# Side-chain replacements in a minibinder against an anti-sigma factor antagonist

## The starting design

The starting design is a 66-residue minibinder that lays two helices against an anti-sigma factor antagonist from Streptosporangiaceae.

Target sequence: MPLFTVSSDVYDSVLVVHADGELDYGHAPVFRSEMTRVWEAGTPALVVIDVAGLTFCDSAGVAELIWSLQRSRALNTRLVLAGVHGTLERILAITGLRSAFEVSPTVEEAVQGTS

Starting binder sequence: SAVEMFEFAVAFWRLLRRRLRRELRENPDLSEEERADDREFLRRVERQLRRAQRRLRAARRAARAA

A model of the two together, with the target as the first chain:
């Protein structure tokens, strides 16, 4: 069974959050706790959520991404999903949510686009 | 609450099922490979819906017992 892990790196005004494994009902609290912790520590100009390591995402996982987007909008912070693929890509396309998110192929490209 | 979370999950997977079924029924331009991929994903969506429905029933039973 793959574990779910989340980790964060901070570079000046950019926060990168790496989510690996299955972001689902059982692991959504782990993701929420990390996001809450890093946003309480400061308000970055850019948040990049790296999902290249996700192997699965269900309704709870999507809810966490939507919550993150709503939080970033409330804080006037730019949010980018990096490495969208697999199940998450299919879900975003079918639900029509793809256009609500800014997406980048990689973390590096998302970070390089910061003004 | 657990009940509210599983109500959301059921609604979510029903939406995906509805849209996938519509896509398969109404899009003549899908290749054979794309149709096979969509059918496989639909089976996954249907499994997730059944799981969510079981969890909702269990959560409702737990709420009544409390």
């Amino acid at each position: 069974m793959p574990l779910f892990t989340v980790s964060s790196d901070v570079y000046d005004s950019v926060l990168v959050v790496h989510a690996d494994g299955e972001l689902d009902y059982g692991h959504a609290p782990v993701f929420r706790s990390e996001m809450t912790r890093v946003w309480e520590a400061g308000t970055p100009a850019l948040v990049v959520i790296d999902v290249a390591g996700l192997t699965f995402c269900d309704s709870a996982g999507v809810a966490e991404l939507i919550w993150s987007l709503q939080r970033s909008r409330a804080l006037n912070t730019r949010l980018v999903l990096a490495g969208v693929h697999g199940t998450l890509e299919r879900i975003l396309a079918i639900t029509g949510l793809r256009s609500a998110f800014e997406v980048s192929p990689t973390v590096e490209e998302a970070v390089q686009g910061t003004s | 609450s657990a009940v509210e979370m599983f109500e959301f999950a059921v609604a979510f997977w029903r939406l995906l099922r509805r849209r996938l079924r519509r896509e398969l029924r109404e899009n003549p331009d899908l290749s054979e490979e794309e149709r096979a991929d969509d059918r496989e994903f639909l089976r996954r969506v249907e499994r997730q819906l059944r799981r969510a429905q079981r969890r909702l029933r269990a959560a409702r039973r737990a709420a009544r017992a409390a």

All structures here, and all verdicts on whether a change strengthens, weakens or maintains binding, come from computation rather than measurement.

Helix 1 of the binder supplies most of the interface. Near its beginning, M5 and F6 rest against target Y25. In its middle, F8 meets target S59, A9 grazes the same serine, W13 lies against target D58, and F12 spans target S59, V62 and I91. Farther along, L16 touches target T95 and L20 touches target I94, while R19 leans on I94 and hydrogen-bonds to the backbone of both target residues.

From helix 2, binder D38 forms a salt bridge with target R90, F41 lies across target R90 and I94, and R44 hydrogen-bonds to target T87.

Each variant is made from, and compared with, the best design so far, called the parent. Replacements are always in the binder.

## F6G and A9I

In the parent, F6 rests on target Y25 and A9 just reaches target S59. This variant removes the ring at position 6 and puts a branched side chain at position 9. The predicted effect is strongly negative, and the parent stays.

The variant cannot be placed reliably on the target, so there are no new contacts to read. Loss of aromatic packing and crowding near target S59 are both plausible causes, and the paired change does not separate them.

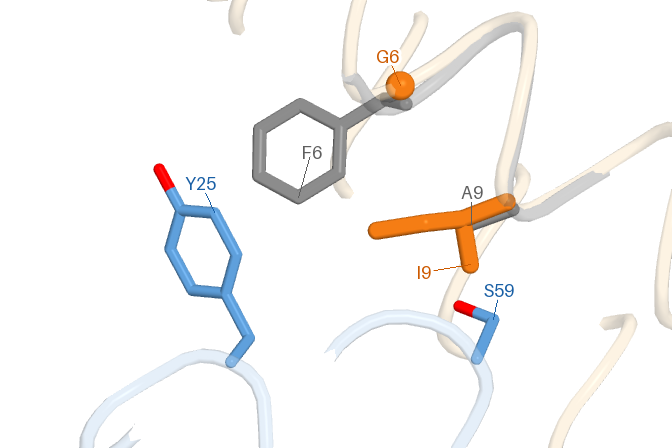
F6G and A9I laid onto the parent's pose, with old side chains in gray, new ones in orange, and target Y25 and S59 in blue. The close-ups each come from a single predicted structure, whose polar contacts are dashed; the description keeps to bonds found in a majority of the models.

## M5W and F41D

Binder M5, which touches target Y25, becomes tryptophan, and F41, which covers target R90 and I94, becomes aspartate. Together they have a large negative predicted effect, and neither is kept.

No dependable model of the complex emerges. An aspartate might seem a good partner for target R90, but it probably cannot replace a ring lying along the arginine's hydrocarbon stem and the neighboring isoleucine. The bulk of W5 may also contribute.

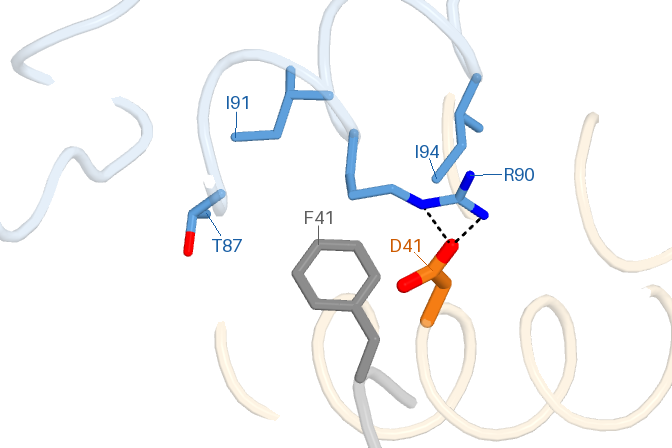
F41D beside target T87, R90, I91 and I94.

## A9K and W13H

Lysine replaces the alanine next to target S59, and histidine replaces the tryptophan on target D58. The predicted effect is negative, so the starting design remains the parent.

The binding position is uncertain. One reading is that a long, charged side chain fits poorly at position 9, while histidine offers the target less surface than tryptophan does.

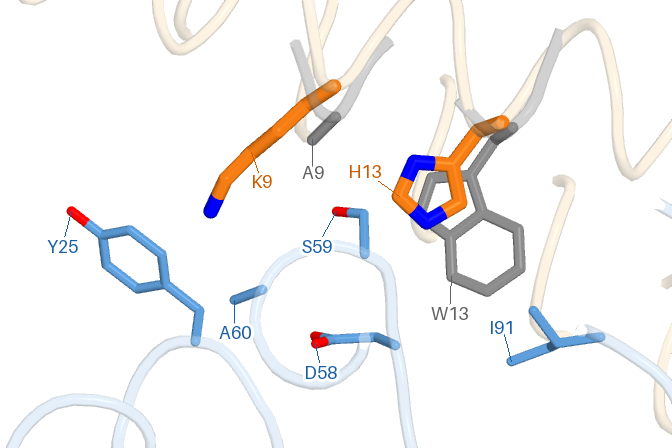
W13H and A9K with target Y25, D58, S59, A60 and I91.

## A9H

Here only A9 changes, exchanging the methyl group that grazes target S59 for an imidazole ring. The prediction is strongly negative, and the replacement is dropped.

Although the variant yields no trustworthy pose, it does isolate position 9. Isoleucine, lysine and histidine differ widely in chemistry, yet all are larger than alanine and all appear in poorer variants. This suggests a shortage of room.

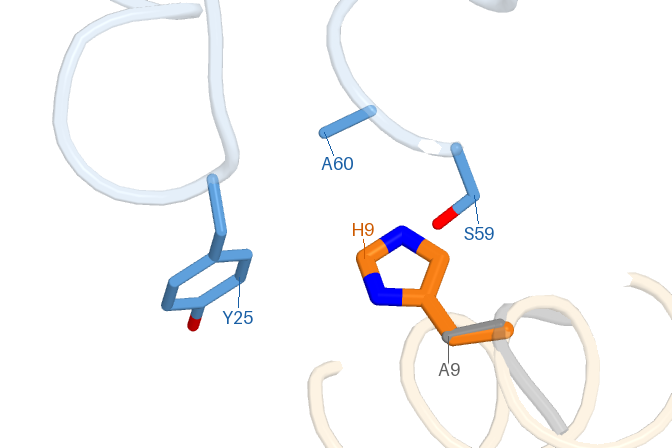
A9H laid onto the parent's pose, near target Y25, S59 and A60.

## F12L and R51I

F12 sits centrally against target S59, V62 and I91, whereas R51 on helix 2 has no consistent partner on the target. Changing them to leucine and isoleucine has a positive predicted effect. This variant becomes the parent.

L12 keeps target S59 and I91, and I51 remains out of steady contact. Nearby binder residues gain partners: F8 reaches target I66, W13 reaches target S59, and L16 reaches target I91. A smaller but still hydrophobic residue at position 12 may let helix 1 settle closer, though a contribution from R51I cannot be excluded.

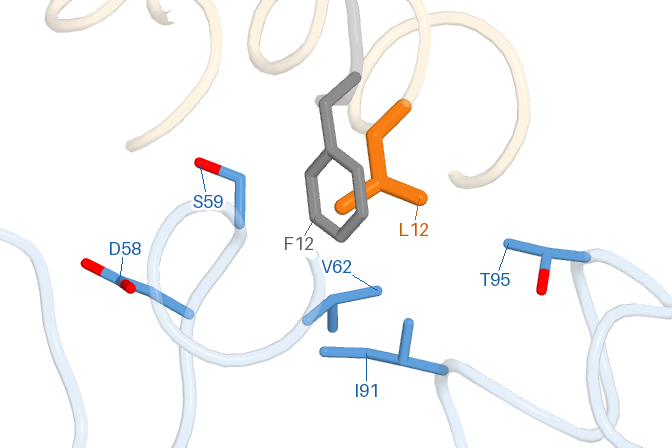
F12L among target D58, S59, V62, I91 and T95.

## A52V

A52, on helix 2, makes no lasting contact with the target. Valine adds two methyl groups there, and the predicted effect is strongly negative. The parent keeps its alanine.

The variant has no well-defined pose, and the parent's contacts do not explain the result. The added bulk may disturb how the helices sit in this particular sequence.

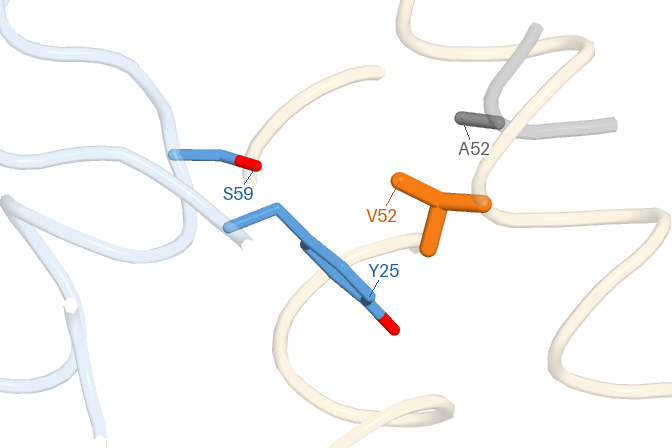
A52V with target Y25 and S59.

## F6L and L20V

These replacements shrink hydrophobic residues at opposite ends of helix 1's contact surface: F6 on target Y25 and L20 on target I94. The outcome is a large negative predicted effect, and the parent stands.

With no reliable complex to inspect, the cause is open. Leucine lacks a flat face to offer the tyrosine, and valine may fall short of the isoleucine. Staying hydrophobic is evidently not enough for this pair.

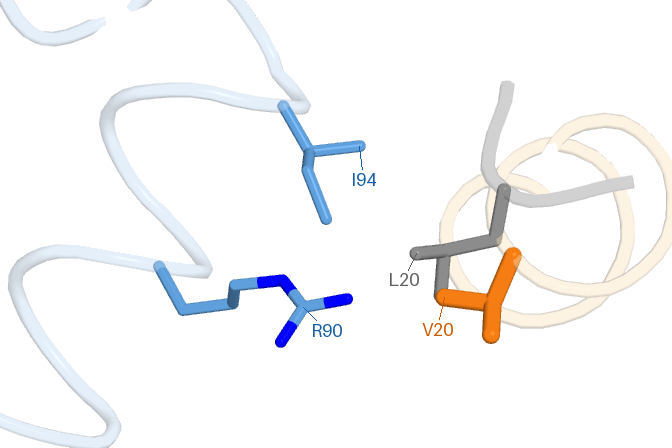
L20V near target R90 and I94.

## L16Q and R19I

In the current parent, L16 nestles among target I91, I94 and T95, and R19 lies on target I94 and hydrogen-bonds to its backbone. With glutamine and isoleucine in their places, the predicted effect is strongly negative. Both are discarded.

The modelling does not settle on a pose. Glutamine probably brings a polar amide into a largely nonpolar patch, and an isoleucine side chain cannot donate arginine's hydrogen bond. Either loss could account for the outcome.

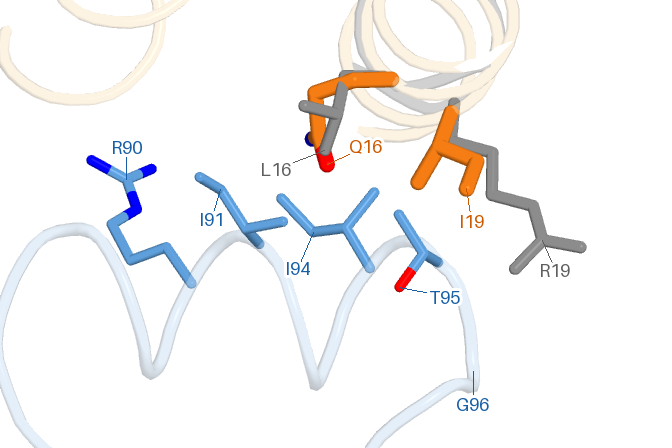
L16Q and R19I laid onto the parent's pose, with target R90, I91, I94, T95 and G96.

## R55S

R55, far along helix 2, rests against target Y25 in this parent. Shortening it to serine gives a negative predicted effect, so arginine is retained.

S55 has no steady hold on the target. Binder M5 picks up a contact with target A63, but apparently this does not compensate. Position 55 seems to need a long side chain to reach the tyrosine.

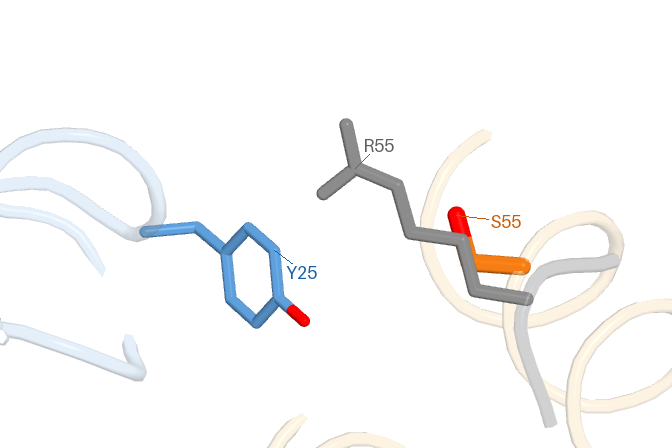
R55S and target Y25.

## M5W and L20W

Tryptophan replaces both M5, which has no stable target contact in this parent, and L20, which touches target I94. The pair is strongly negative in the prediction and is not carried forward.

No convincing placement is found. Both variants containing M5W fare badly, as do those with a smaller or a larger residue at position 20. Each has a second replacement, however, so a size preference at either site remains tentative.

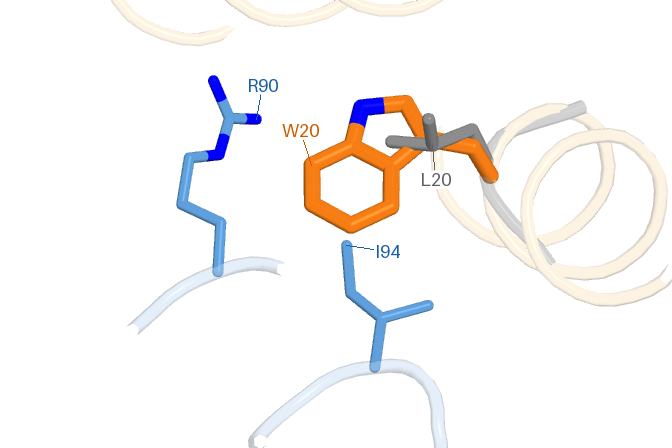
L20W laid onto the parent's pose, beside target R90 and I94.

## W13S

W13 spreads its indole ring over target D58 and S59. Serine offers a small hydroxyl-bearing side chain instead. The predicted effect is negative and large, leaving the parent unchanged.

S13 hydrogen-bonds to target S59, and binder R44 gains a contact with target F56, but the ring's packing is gone. The likely lesson is that a hydrogen bond, which must compete with water, does not repay the loss of a broad contact surface.

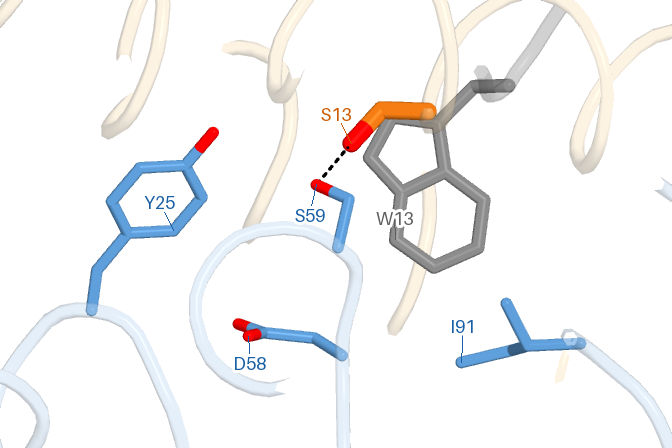
W13S with target Y25, D58, S59 and I91.

## R19V and F41Q

Binder R19 and F41 both touch target I94, with the arginine also bonding to its backbone and the phenylalanine also covering target R90. Replacing them with valine and glutamine has a strongly negative predicted effect, and the variant is set aside.

Its position on the target is unresolved. The result agrees with the earlier changes at 19 and 41, which suggests that enclosing target I94 matters, although neither position is tested alone.

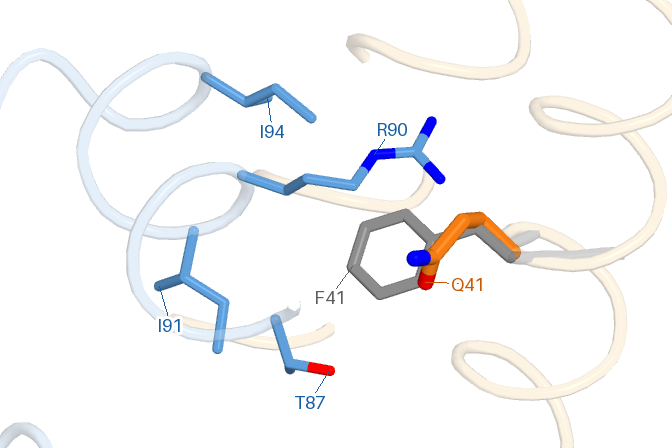
F41Q laid onto the parent's pose, with target T87, R90, I91 and I94.

## A9G

A9 makes only glancing contact with target S59. Glycine removes its methyl group, leaving bare backbone. The predicted effect is strongly positive, and A9G joins F12L and R51I in the new parent.

G9 still only brushes target S59, but binder W13, one helical turn away, now hydrogen-bonds to that serine. Glycine usually destabilizes a helix, so the benefit probably comes from a closer fit that outweighs this cost. That interpretation also fits the poorer results of every variant with a larger residue here.

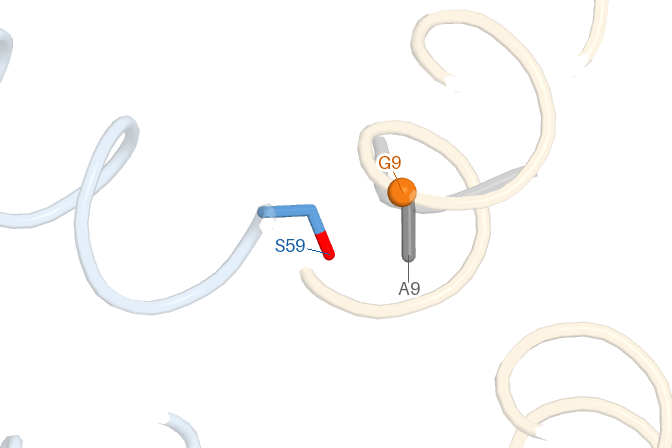
A9G next to target S59.

## R44L and A52V

In this parent, R44 only skims target T87, and A52 has no regular target contact. They become leucine and valine. The predicted effect is positive, and both replacements pass into the parent.

L44 lies against target F56, a natural nonpolar partner, while V52 lightly touches target S59. Recall that A52V alone was strongly negative in a parent that still had A9. Glycine at 9 may have made room for the valine, or L44 may outweigh a remaining penalty. Either way, the result of a replacement has to be read in its sequence context.

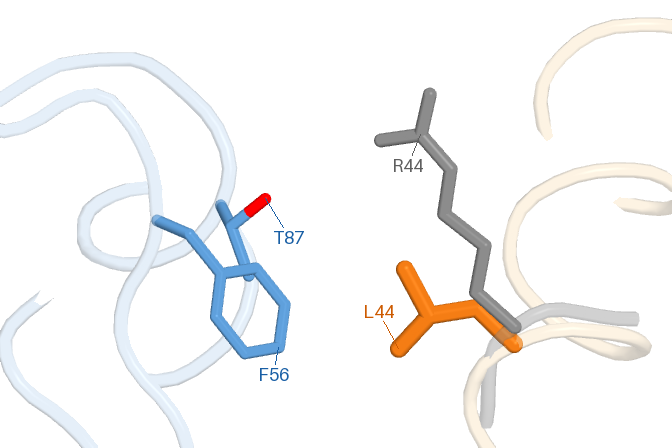
R44L with target F56 and T87.

## L12I and D38S

L12 now contacts target S59, V62 and I91, and D38 holds the salt bridge to target R90. Substituting isoleucine and serine produces a negative predicted effect, so the parent is kept.

I12 touches target S59 and T95 but loses V62 and I91. S38 scarcely reaches target R90, and binder D37 trades its backbone hydrogen bond with that arginine for a salt bridge. Poorer packing at 12, an imperfect substitute for the original charge pair, or both may be responsible.

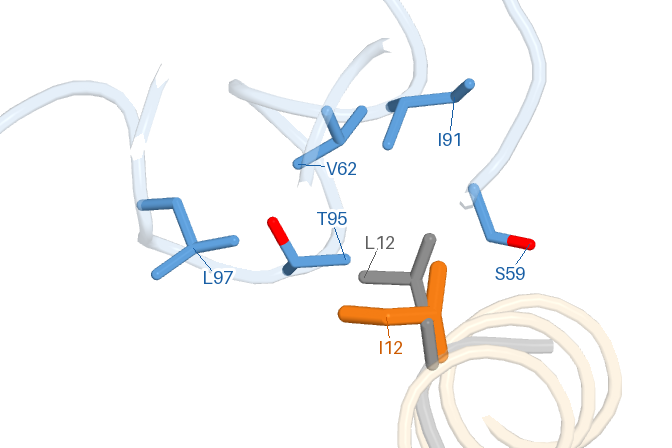
L12I among target S59, V62, I91, T95 and L97.

## L12V and L15F

This variant shortens L12, which lies on target S59, V62 and I91, and enlarges L15, which lies on target T95. On balance the predicted effect is negative, and neither replacement is adopted.

V12 retains only target S59. F15 adds target I94 to its contact with T95, but binder R19 loses its hydrogen bond to the I94 backbone. Valine may underfill the central patch, and the new ring may displace the arginine.

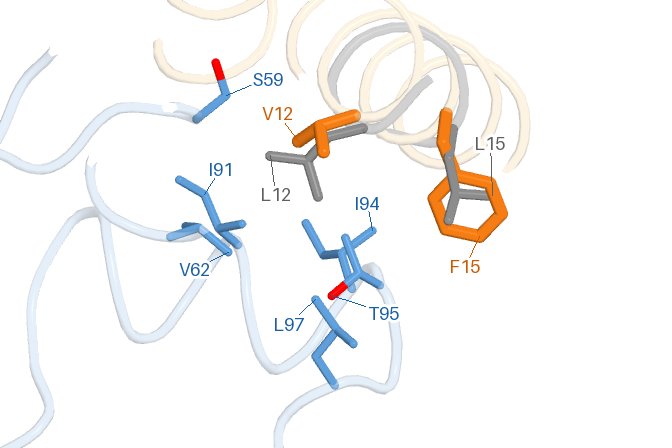
L12V and L15F with target S59, V62, I91, I94, T95 and L97.

## L12H and D37E

Histidine takes the place of L12 against target S59, V62 and I91, and glutamate lengthens D37, which has a backbone hydrogen bond with target R90. The prediction shows a large negative effect, and the parent is unchanged.

No pose is reliable enough to interpret. A polar ring would plausibly suit the target's valine and isoleucine poorly, though the share due to D37E is unknown.

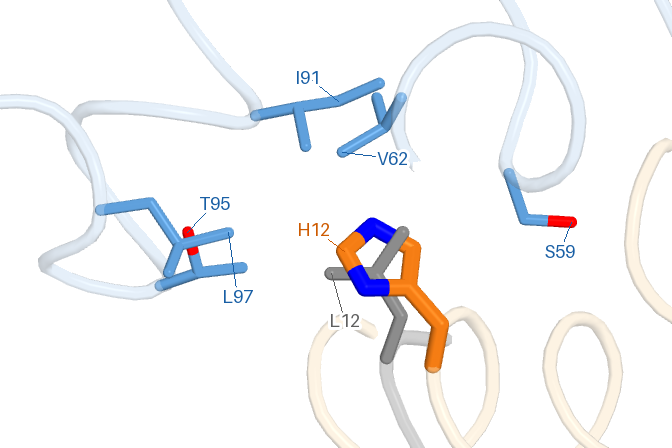
L12H near target S59, V62, I91, T95 and L97.

## M5E and L16I

M5, which touches target Y25 in this parent, becomes glutamate. L16, set among target I91, I94 and T95, becomes isoleucine. The predicted effect is about neutral, and the parent stays.

I16 keeps the same partners, while E5 only grazes target Y25 and A60. Unless opposing effects cancel, position 16 accepts another aliphatic residue of the same size, and the methionine's contact contributes little.

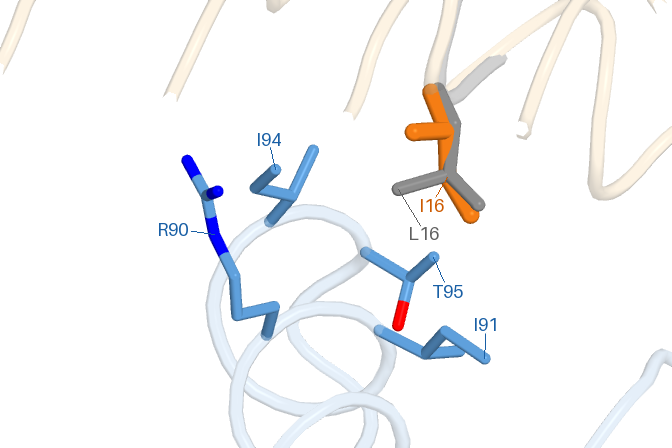
L16I with target R90, I91, I94 and T95.

## L15I

L15 rests on target T95, and isoleucine moves its branch point closer to the backbone. Predicted binding is essentially unchanged, so leucine remains.

I15 also rests on target T95. This contact apparently makes few demands on the exact shape of a medium-sized nonpolar side chain.

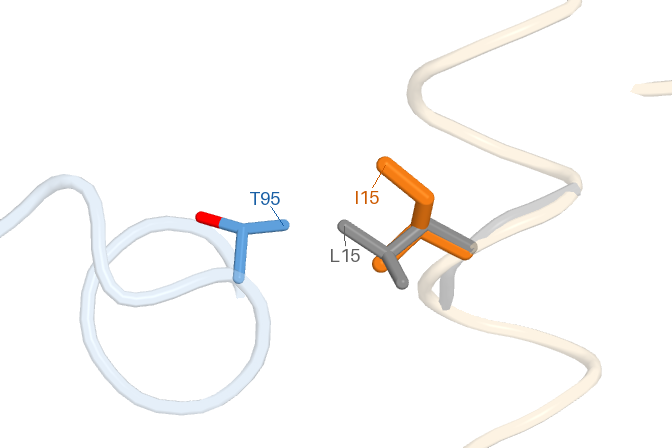
L15I beside target T95.

## The resulting design: A9G, F12L, R44L, R51I and A52V

The best design in the series is the parent formed when R44L and A52V are added to F12L, R51I and A9G. Relative to the start, the combined predicted effect is strongly positive, and the interface is modelled with confidence.

Final binder sequence: SAVEMFEFGVALWRLLRRRLRRELRENPDLSEEERADDREFLRLVERQLRIVQRRLRAARRAARAA

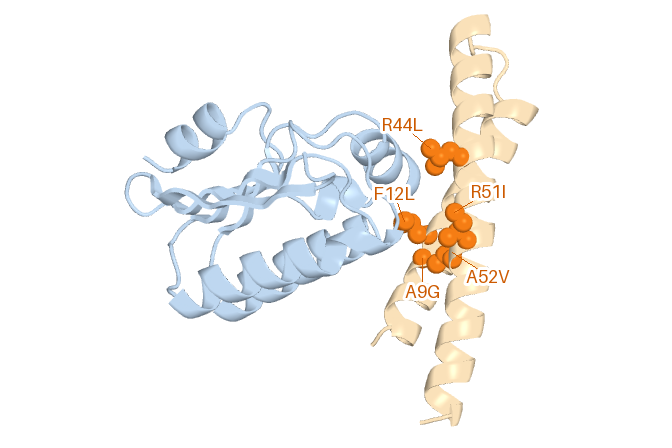
The whole final complex, with the target in pale blue, the binder in pale orange, and A9G, F12L, R44L, R51I and A52V as orange spheres.

## What this target wants from a binder

The predictions favor a helix that fits closely over target S59. The clearest evidence, from single replacements, supports glycine at binder position 9 and tryptophan at 13, where it covers target D58, S59 and I91 and hydrogen-bonds to the serine. At 12, facing target V62 and I91, leucine appears in the best designs, although every comparison there includes a second replacement. Binder F8 extends this nonpolar surface across target V62, A63 and I66.

Around target I91, I94 and T95, the favored designs carry leucine or isoleucine at binder positions 15 and 16, leucine at 20, phenylalanine at 41, and an arginine at 19 that bonds to the target backbone. Binder D37 and D38 engage target R90, and L44 meets target F56. Target Y25 is held by binder F6 and the long side chain of R55, with M5 apparently less important.

The predictions argue against enlarging position 9 and against cutting 13 or 55 down to serine. Less directly, they disfavor polar residues at 12, 16 and 41, short branched residues at 19, and tryptophan at 5 or 20. Valine at 52 calls for care, since it appears in a favored design only alongside G9 and L44.